# Designing a minibinder against flavin reductase

The target is flavin reductase from Alphaproteobacteria.

Target sequence: MDGEQDYRRALGAFATGVALITADAPGGPAGLVVNSFTSVSLTPRLVLWCLGDRSDRFATFSVAERWGVSILADSHQALSARFAQQGSTASQDNVFERLAGAPVVDGAIARFVCSTRDRLTMGDHLVIVGAVEAFDTQSGDALTYFRGRYGVARTEG

Starting binder: REKYYKYVVYFYDADTGELVLALRFFQPADLPSPEEQIRAYAESKNYTYIMERSDADVELDDPENLF

A model of the two together, with the target as the first chain:
């Protein structure tokens, strides 16, 4: 019947943006790419994302109390591919700047600084809920992920 | 083919003894132990912790942070 590969294919039909989650870690900021970033509440301002329990960065992000979210632009495809890989670290590249004291990425089309509010184990992921403490936006085209491939969402032709 | 360890970590409030957080995750066995990060977090929160490691019997795929 439906196998794991078929299930992943079904999930991939839901086109998403791409987010880089960032937190301070020994040796410099760490980054992790997700497409599970989701708005949760406007009042209070809550977001969530899901951390895979097999990520080599699980320990770092699971215990982070404050973290950044950078909603990636089309120009960030190579950055996203790099941070999607196991063994990747951010400390060597100086790609991060600060928003309200948290690491974020220059050129992202939206950025959030969050404190961890809740952690919920749900199967093979930890759902991390964050309270938004600061954010900014800028114009630009979004990097997308659809059927396992990067793409671009444009607001104006 | 890489061997994985399973880690289970329990954090307790040092003053009340209440369980405040439990984590379960898997790492390739050739990565350094996560214990330094766990201890630093516990110290920053005034938690005590118990960390258990066991062998994972399955070869694990990519961590799937992109669905």
């Amino acid at each position: 019947m439906d196998g794991e590969q078929d299930y992943r294919r079904a999930l991939g039909a839901f086109a998403t943006g791409v987010a880089l989650i960032t937190a301070d870690a020994p040796g410099g900021p760490a980054g992790l790419v997700v497409n599970s970033f989701t708005s949760v509440s406007l009042t209070p301002r809550l977001v969530l994302w899901c951390l895979g329990d097999r990520s080599d960065r699980f320990a770092t992000f699971s215990v982070a109390e404050r973290w950044g979210v950078s909603i990636l632009a089309d120009s960030h495809q190579a950055l996203s591919a790099r941070f999607a890989q196991q063994g990747s670290t951010a400390s060597q590249d100086n790609v991060f700047e600060r928003l309200a004291g948290a690491p974020v990425v220059d050129g992202a089309i939206a950025r959030f600084v969050c404190s961890t509010r809740d952690r919920l184990t749900m199967g093979d992921h930890l759902v991390i809920v964050g309270a938004v403490e600061a954010f900014d936006t800028q114009s630009g085209d979004a990097l997308t992920y659809f059927r396992g491939r990067y793409g671009v969402a444009r607001t104006e032709g | 083919r890489e061997k994985y360890y399973k880690y289970v970590v329990y954090f307790y409030d040092a003053d009340t003894g209440e369980l405040v957080l439990a984590l379960r995750f898997f790492q390739p066995a050739d990565l350094p132990s996560p214990e330094e990060q766990i201890r630093a977090y516990a110290e920053s929160k005034n938690y005590t912790y118990i960390m258990e490691r066991s062998d994972a019997d399955v070869e694990l795929d990519d961590p799937e942070n992109l669905f």

All structures and binding changes described here are computer predictions rather than measurements.

## The binder's helix and sheet

Step 1. What happens when F11G/L23S/Y41M alters both sheet and helix?

Result: The design is predicted to bind far more weakly, and the starting binder remains the template. Originally, binder Leu23 lies against target Phe58 and Ser62, Tyr41 meets target Val63 and Glu65, and Phe11 grazes Val63. The model cannot reliably place the edited binder. Losing so much hydrophobic bulk may harm fold and interface alike.

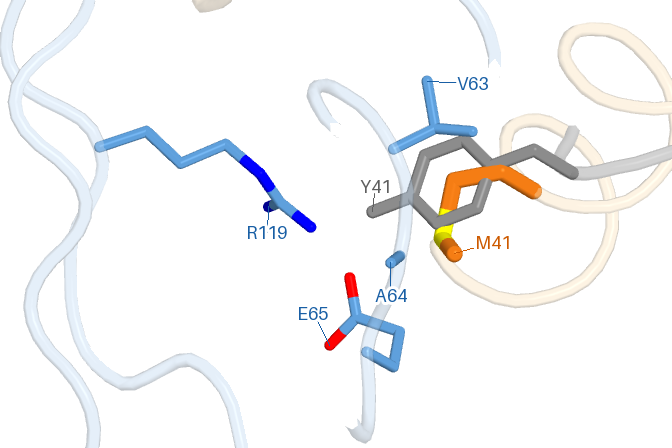
Y41M near target Val63, Glu65 and Arg119, with the old side chain gray, the new one orange and target residues blue. The close-ups each come from a single predicted structure, whose polar contacts are dashed; the description keeps to bonds found in a majority of the models.

Step 2. What does removing a hydroxyl with Y41F do?

Result: This is a better predicted binder and becomes the template. The ring gives up its hydrogen bond to target Glu65, keeps Val63 and reaches Arg119. Binder Lys45 now forms a salt bridge with Glu65, and this rearrangement may contribute.

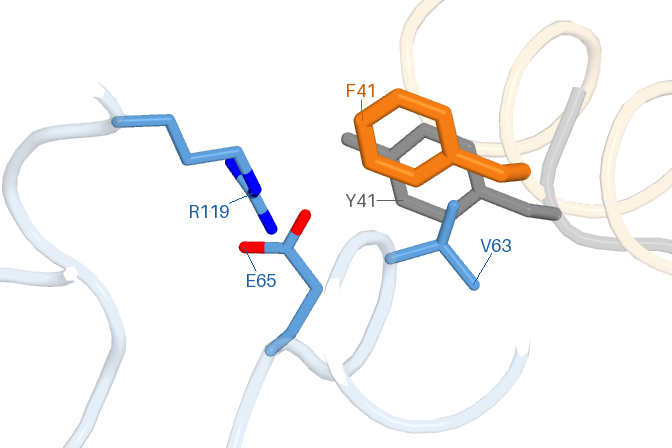
Y41F beside target Val63, Glu65 and Arg119.

Step 3. How does L23Y, in the second strand, fare?

Result: Predicted binding is about the same, so Leu23 stays. In this template the leucine touches target Leu126. Tyrosine adds Phe58, Ser62 and a hydrogen bond to the Ser62 backbone, but binder Lys45 ends up near the like-charged target Arg119, possibly offsetting them.

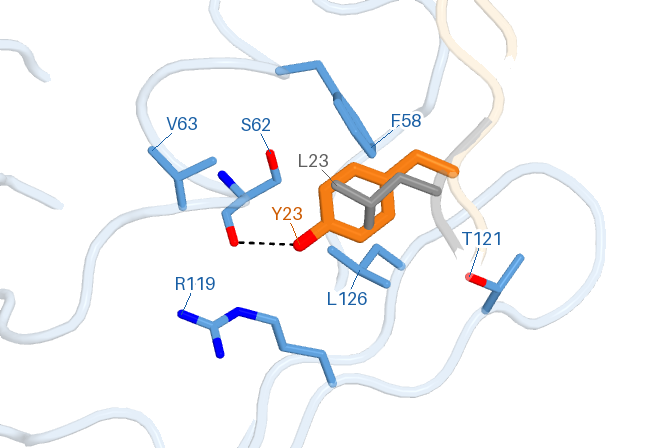
L23Y among target Phe58, Ser62 and Leu126.

## The binder's C-terminal tail

Step 4. What does the more flexible side chain of L66M bring?

Result: The model sees little difference, and the template stands. Both residues nestle against target Val33, Val34, Asn35 and Tyr145, with a backbone hydrogen bond to Arg8. This largely nonpolar site seems to accept either.

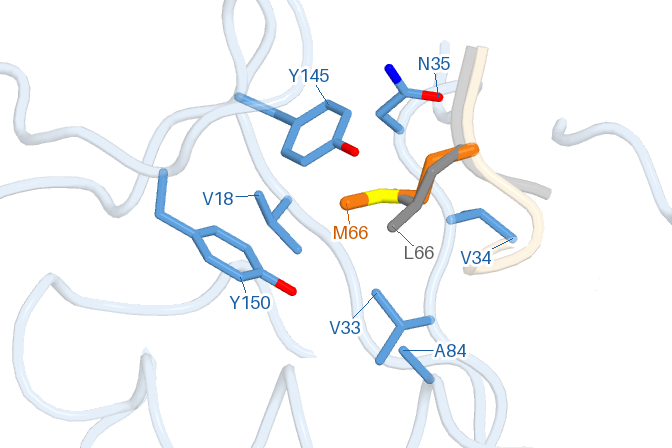
L66M against target Val33, Val34, Asn35 and Tyr145.

Step 5. What follows from F41W/E59L/F67M, spanning helix, sheet and tail?

Result: The design is about as likely to bind, by the model, and is set aside. Trp41 keeps the phenylalanine's partners and adds a hydrogen bond to target Glu65, while binder Glu64 pairs with target Arg54. Met67 loses target Leu11 and Ser36, and Leu59 loses a faint touch on Arg54. Gains and losses may cancel.

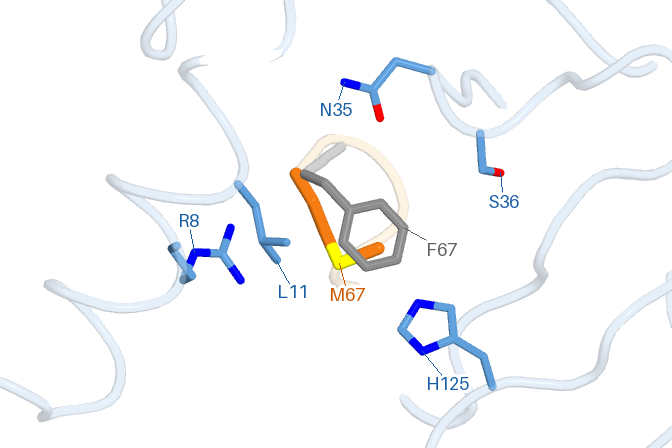
F67M near target Leu11, Ser36 and His125.

Step 6. Does adding a negative charge with N65D matter?

Result: Predicted binding hardly moves, and Asn65 stays. The asparagine touches target Leu32 and hydrogen-bonds to the Gly52 backbone. Aspartate cannot donate such a bond and only skims the area, suggesting that these contacts contribute little.

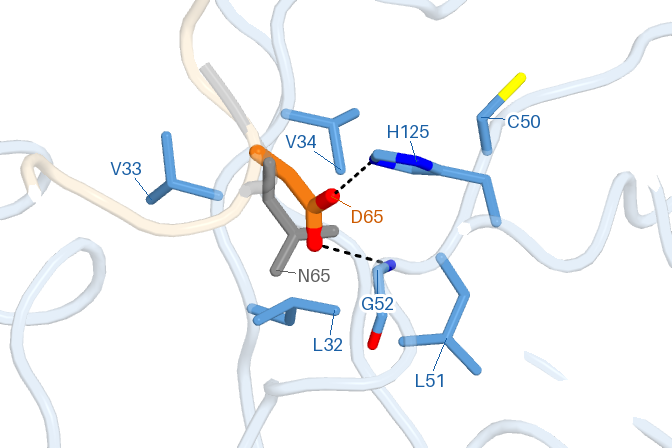
N65D near target Leu32 and Gly52.

Step 7. And a positive charge at the tip, with F67R?

Result: This is neither a better nor a poorer predicted binder, so the template holds. The ring's contacts with target Leu11, Ser36 and His125 vanish, leaving the backbone hydrogen bond to Asn35. The ring appears dispensable.

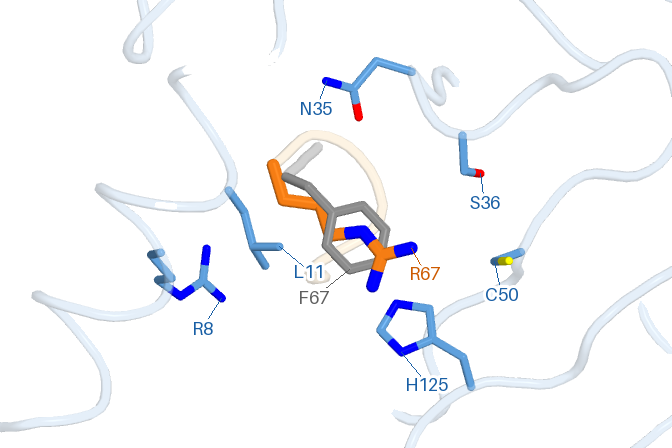
F67R near target Leu11, Asn35 and His125.

Step 8. What comes of D62K/L66I, a charge reversal plus a change in branching?

Result: Predicted binding stays level, and neither edit is kept. Binder position 62 has no lasting partner either way. Ile66 keeps the leucine's nonpolar contacts but loses the backbone bond to target Arg8. Nearby, binder Asn65 and Phe67 pick up target Ser55 and Cys50, respectively.

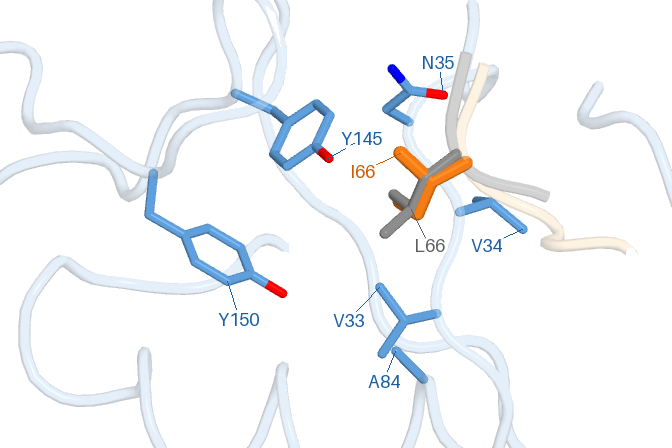
L66I against target Val33, Val34 and Tyr145.

Step 9. How does the tail respond to D62W/P63E/E64W?

Result: It is predicted to bind about as tightly, leaving the template in place. Trp62 finds no stable partner, and Glu63 adds a backbone hydrogen bond to target Arg8. Trp64, like the glutamate before it, leans on target Arg54 and bonds through its backbone to His125. The large rings reach nothing new.

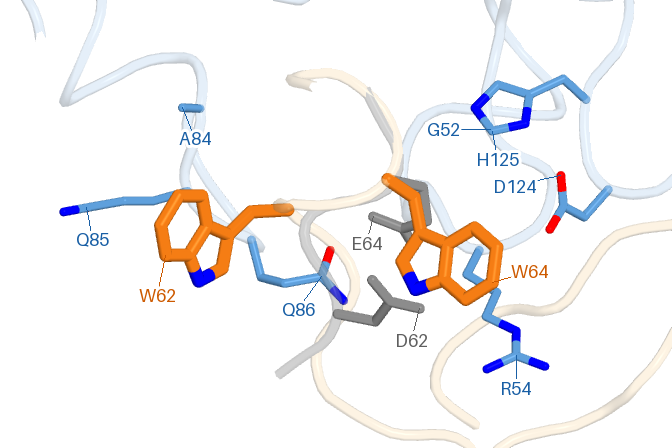
E64W and D62W near target Arg54, Gln86 and His125.

## The helix, second strand and tip of the tail

Step 10. What does Q37I/F67I do to the helix and tip?

Result: The design is predicted to bind more tightly and becomes the template. Binder position 37 trades a hydrogen bond with target Thr60 for nonpolar contact with Ala59. Ile67 keeps target Leu11 and Asn35, exchanging Ser36 and His125 for Arg8, and binder Leu23 regains target Ser62. Compact hydrophobic side chains may fit better, though neither edit is tested alone.

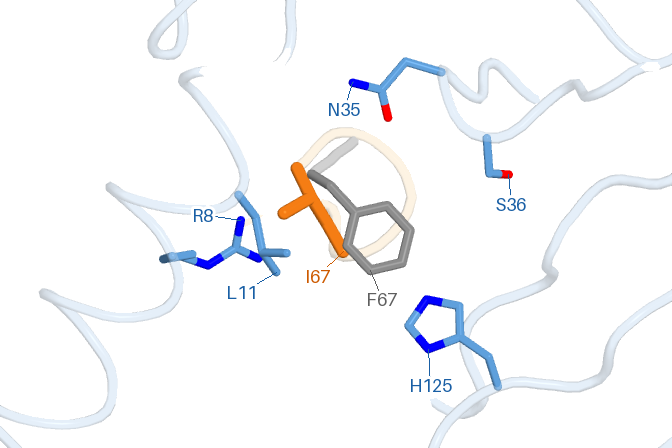
F67I near target Arg8, Leu11 and Asn35.

Step 11. What is the effect of E2R/F25W/F26Y in the sheet?

Result: This design is more likely to bind, by the model, and takes over as template. Trp25 still covers target Asp53, Phe58 and Ala59. Tyr26 retains Arg54 and the backbone pairing with Asp53, while Arg2 just reaches Gln86. Elsewhere, binder Phe41 gains target Glu65, Leu66 gains Tyr150, and Asn65 leaves Leu32 and Asn35 for the Ala84 backbone. Binder Ala22 loses a backbone bond to target Thr121. The contacts do not single out a cause.

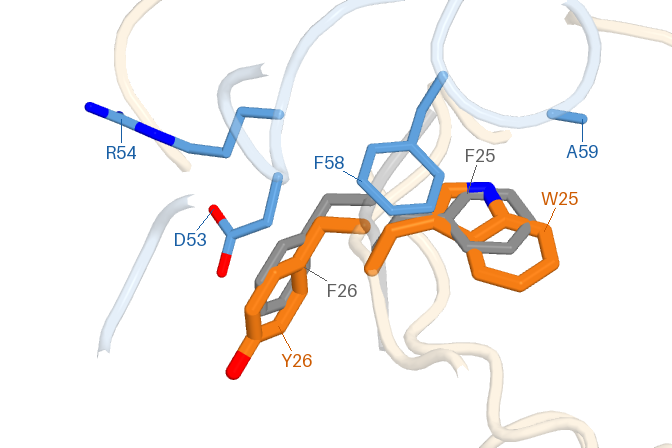
F26Y and F25W against target Asp53, Arg54, Phe58 and Ala59.

Step 12. What if F41Y now restores the hydroxyl?

Result: Predicted binding is essentially unchanged, and Phe41 stays. Tyrosine keeps target Val63 and hydrogen-bonds to Glu65 and Arg119, perhaps just repaying the cost of shedding water. Phenylalanine's advantage in step 2 apparently depends on the surrounding design.

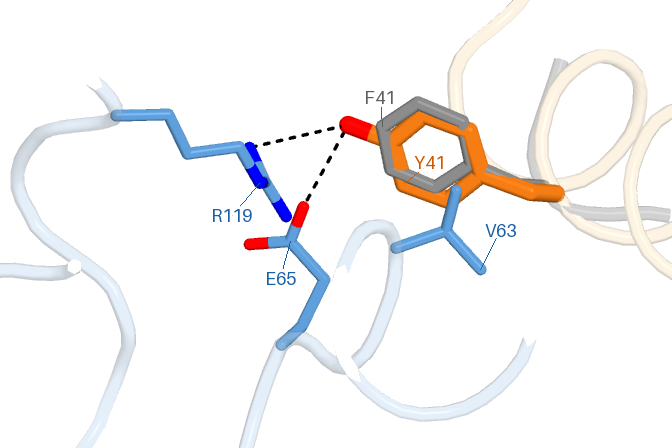
F41Y beside target Val63, Glu65 and Arg119.

Step 13. What about shortening a helix side chain with K45S?

Result: The design is an equally good predicted binder, and Lys45 is retained. Serine loses the salt bridge and scarcely reaches target Glu65. Surface ion pairs compete with water, which may be why this one matters little.

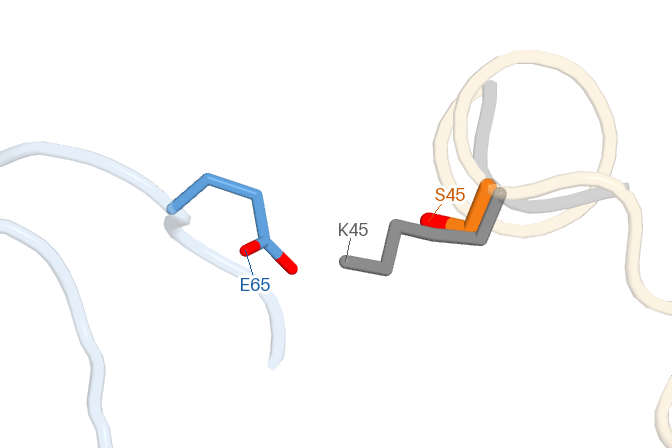
K45S near target Glu65.

## Sites across the sheet, tail and helix

Step 14. How does L21T/L66Y, in strand and tail, compare?

Result: It is predicted to bind more weakly and is dropped. Thr21 loses the leucine's contact with target Arg119. Tyr66 adds Val18 and hydrogen bonds to Ser80 and Tyr150, while neighboring binder Ile67 shifts from target Leu11 to His125. Either the lost strand contact or a crowded tail could be responsible.

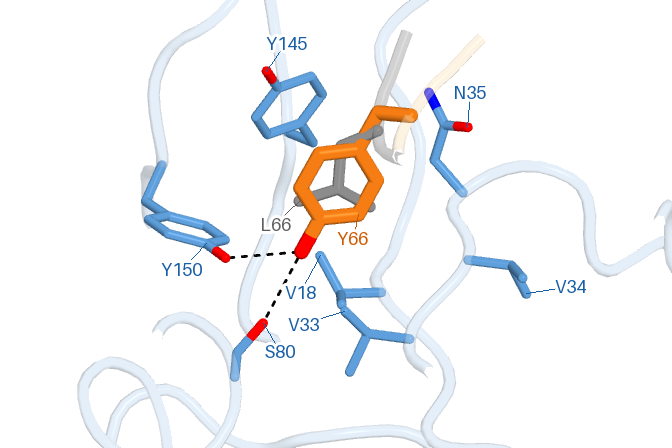
L66Y among target Val18, Ser80, Tyr145 and Tyr150.

Step 15. What does I37F/D61L do to helix and tail?

Result: This is a far poorer predicted binder, so the template stands. Phe37 leaves target Ala59 for Pro26 and Thr60, and Leu61 loses a backbone hydrogen bond to target Arg54. Binder Glu64 and Asn65 also lose their links to target Arg8 and Ala84. The bulky ring may shift the whole binder, but two edits are in play.

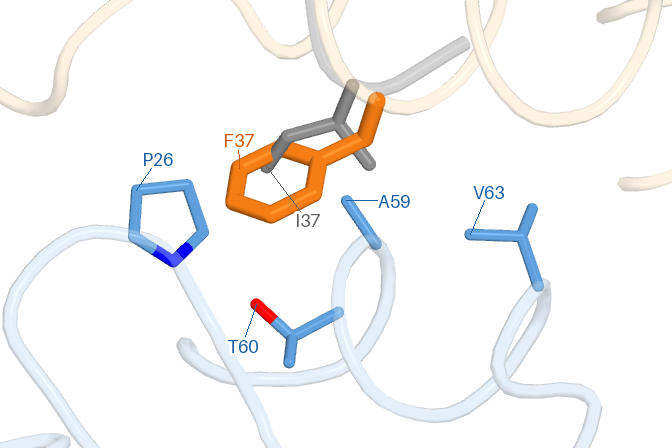
I37F near target Pro26, Ala59 and Thr60.

Step 16. What follows from A22D/Q27M in the second strand?

Result: The design is less likely to bind, by the model, and is not kept. Position 22 only brushes target Thr121 either way, and Met27 loses a faint contact with Ala59. Binder Pro28 and Leu31 both leave target Asp56. Aspartate is a poor strand former, so the damage may be indirect.

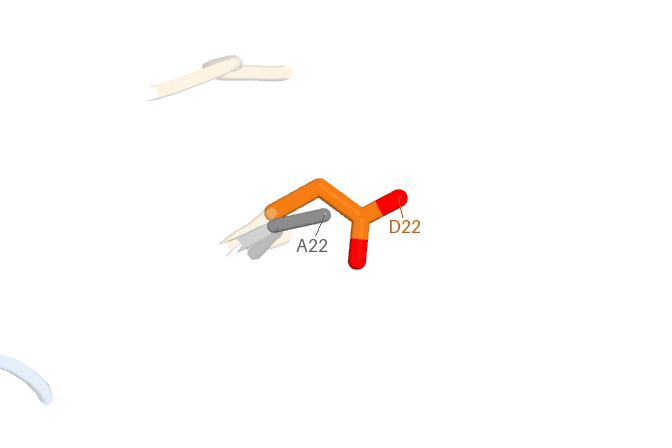
A22D, with no target residue close enough to draw.

Step 17. How does the helix take a positive charge, with F41R?

Result: It is predicted to bind much more weakly, and Phe41 remains. Arginine hydrogen-bonds to the backbone of target Val63 and takes over the Glu65 salt bridge from binder Lys45. It also sits near target Arg119, so repulsion and the missing ring probably outweigh those bonds.

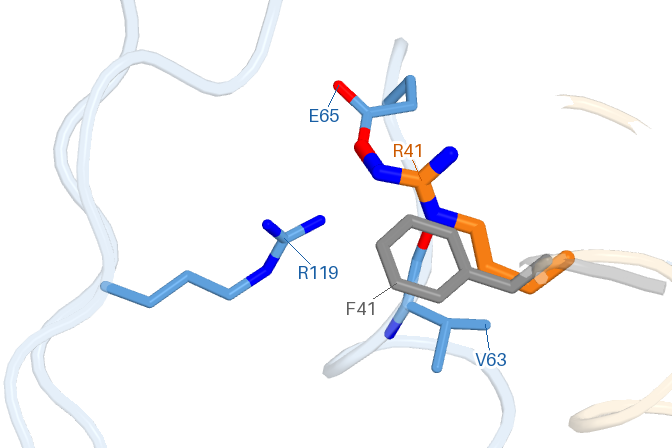
F41R beside target Val63, Glu65 and Arg119.

Step 18. What happens with Y26F/I37F, in strand and helix?

Result: The design is far less likely to bind, by the model, and the template stays. Phe26 keeps the tyrosine's contacts with target Asp53 and Arg54, while Phe37 again leaves Ala59 for Pro26 and Thr60. Binder Leu23, Asp61 and Asn65 lose contacts too. I37F, shared with step 15, is the likelier cause, though it is never isolated.

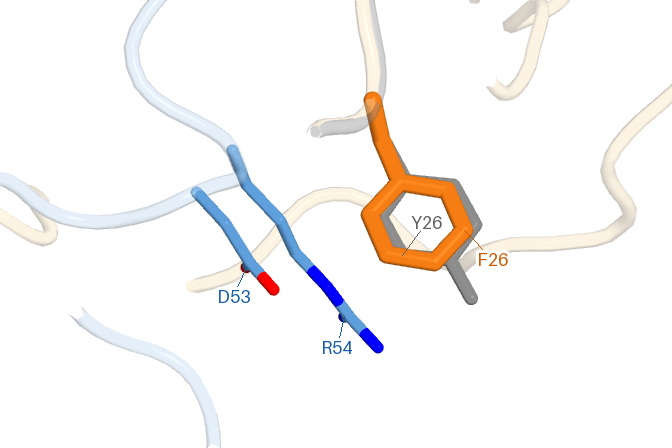
Y26F beside target Asp53 and Arg54.

## The interface as a whole

The best design comes from step 11 and carries E2R/F25W/F26Y/Q37I/Y41F/F67I. It is predicted to bind far more tightly than the starting binder, with a confidently modelled interface.

Final sequence: RRKYYKYVVYFYDADTGELVLALRWYQPADLPSPEEIIRAFAESKNYTYIMERSDADVELDDPENLI

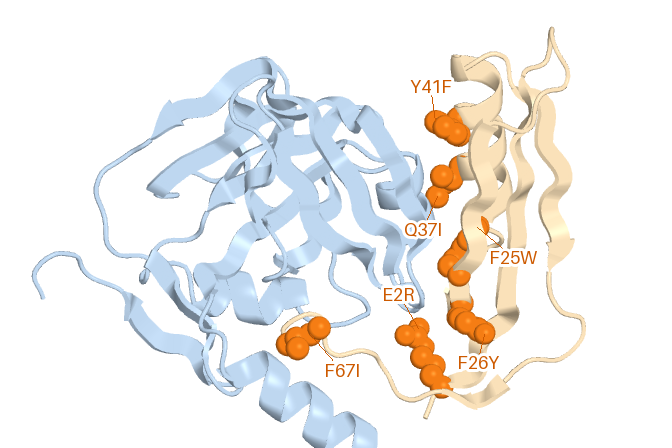
The final complex, with the target pale blue, the binder pale orange and side chains that differ from the start as orange spheres.

On the binder's second strand, the predictions favor aromatic residues at 25 and 26, covering target Asp53, Arg54, Phe58 and Ala59 and pairing with the Asp53 backbone. Leucines at 21 and 23 extend this surface to target Arg119, Ser62 and Leu126. On the helix, they favor isoleucine at 37 against target Ala59 and an uncharged aromatic ring at 41 beside Val63 and Arg119. The tail is more forgiving, but a medium-sized hydrophobic residue at 66 suits target Val33, Val34 and Tyr145, and isoleucine at 67 suits Leu11.

The predictions argue against arginine at 41 and, less directly, phenylalanine at 37. The combinations F11G/L23S/Y41M, L21T/L66Y and A22D/Q27M are also best avoided. Extra hydrogen bonds or salt bridges alone give no dependable predicted gain here, and well-fitting nonpolar side chains appear to matter more.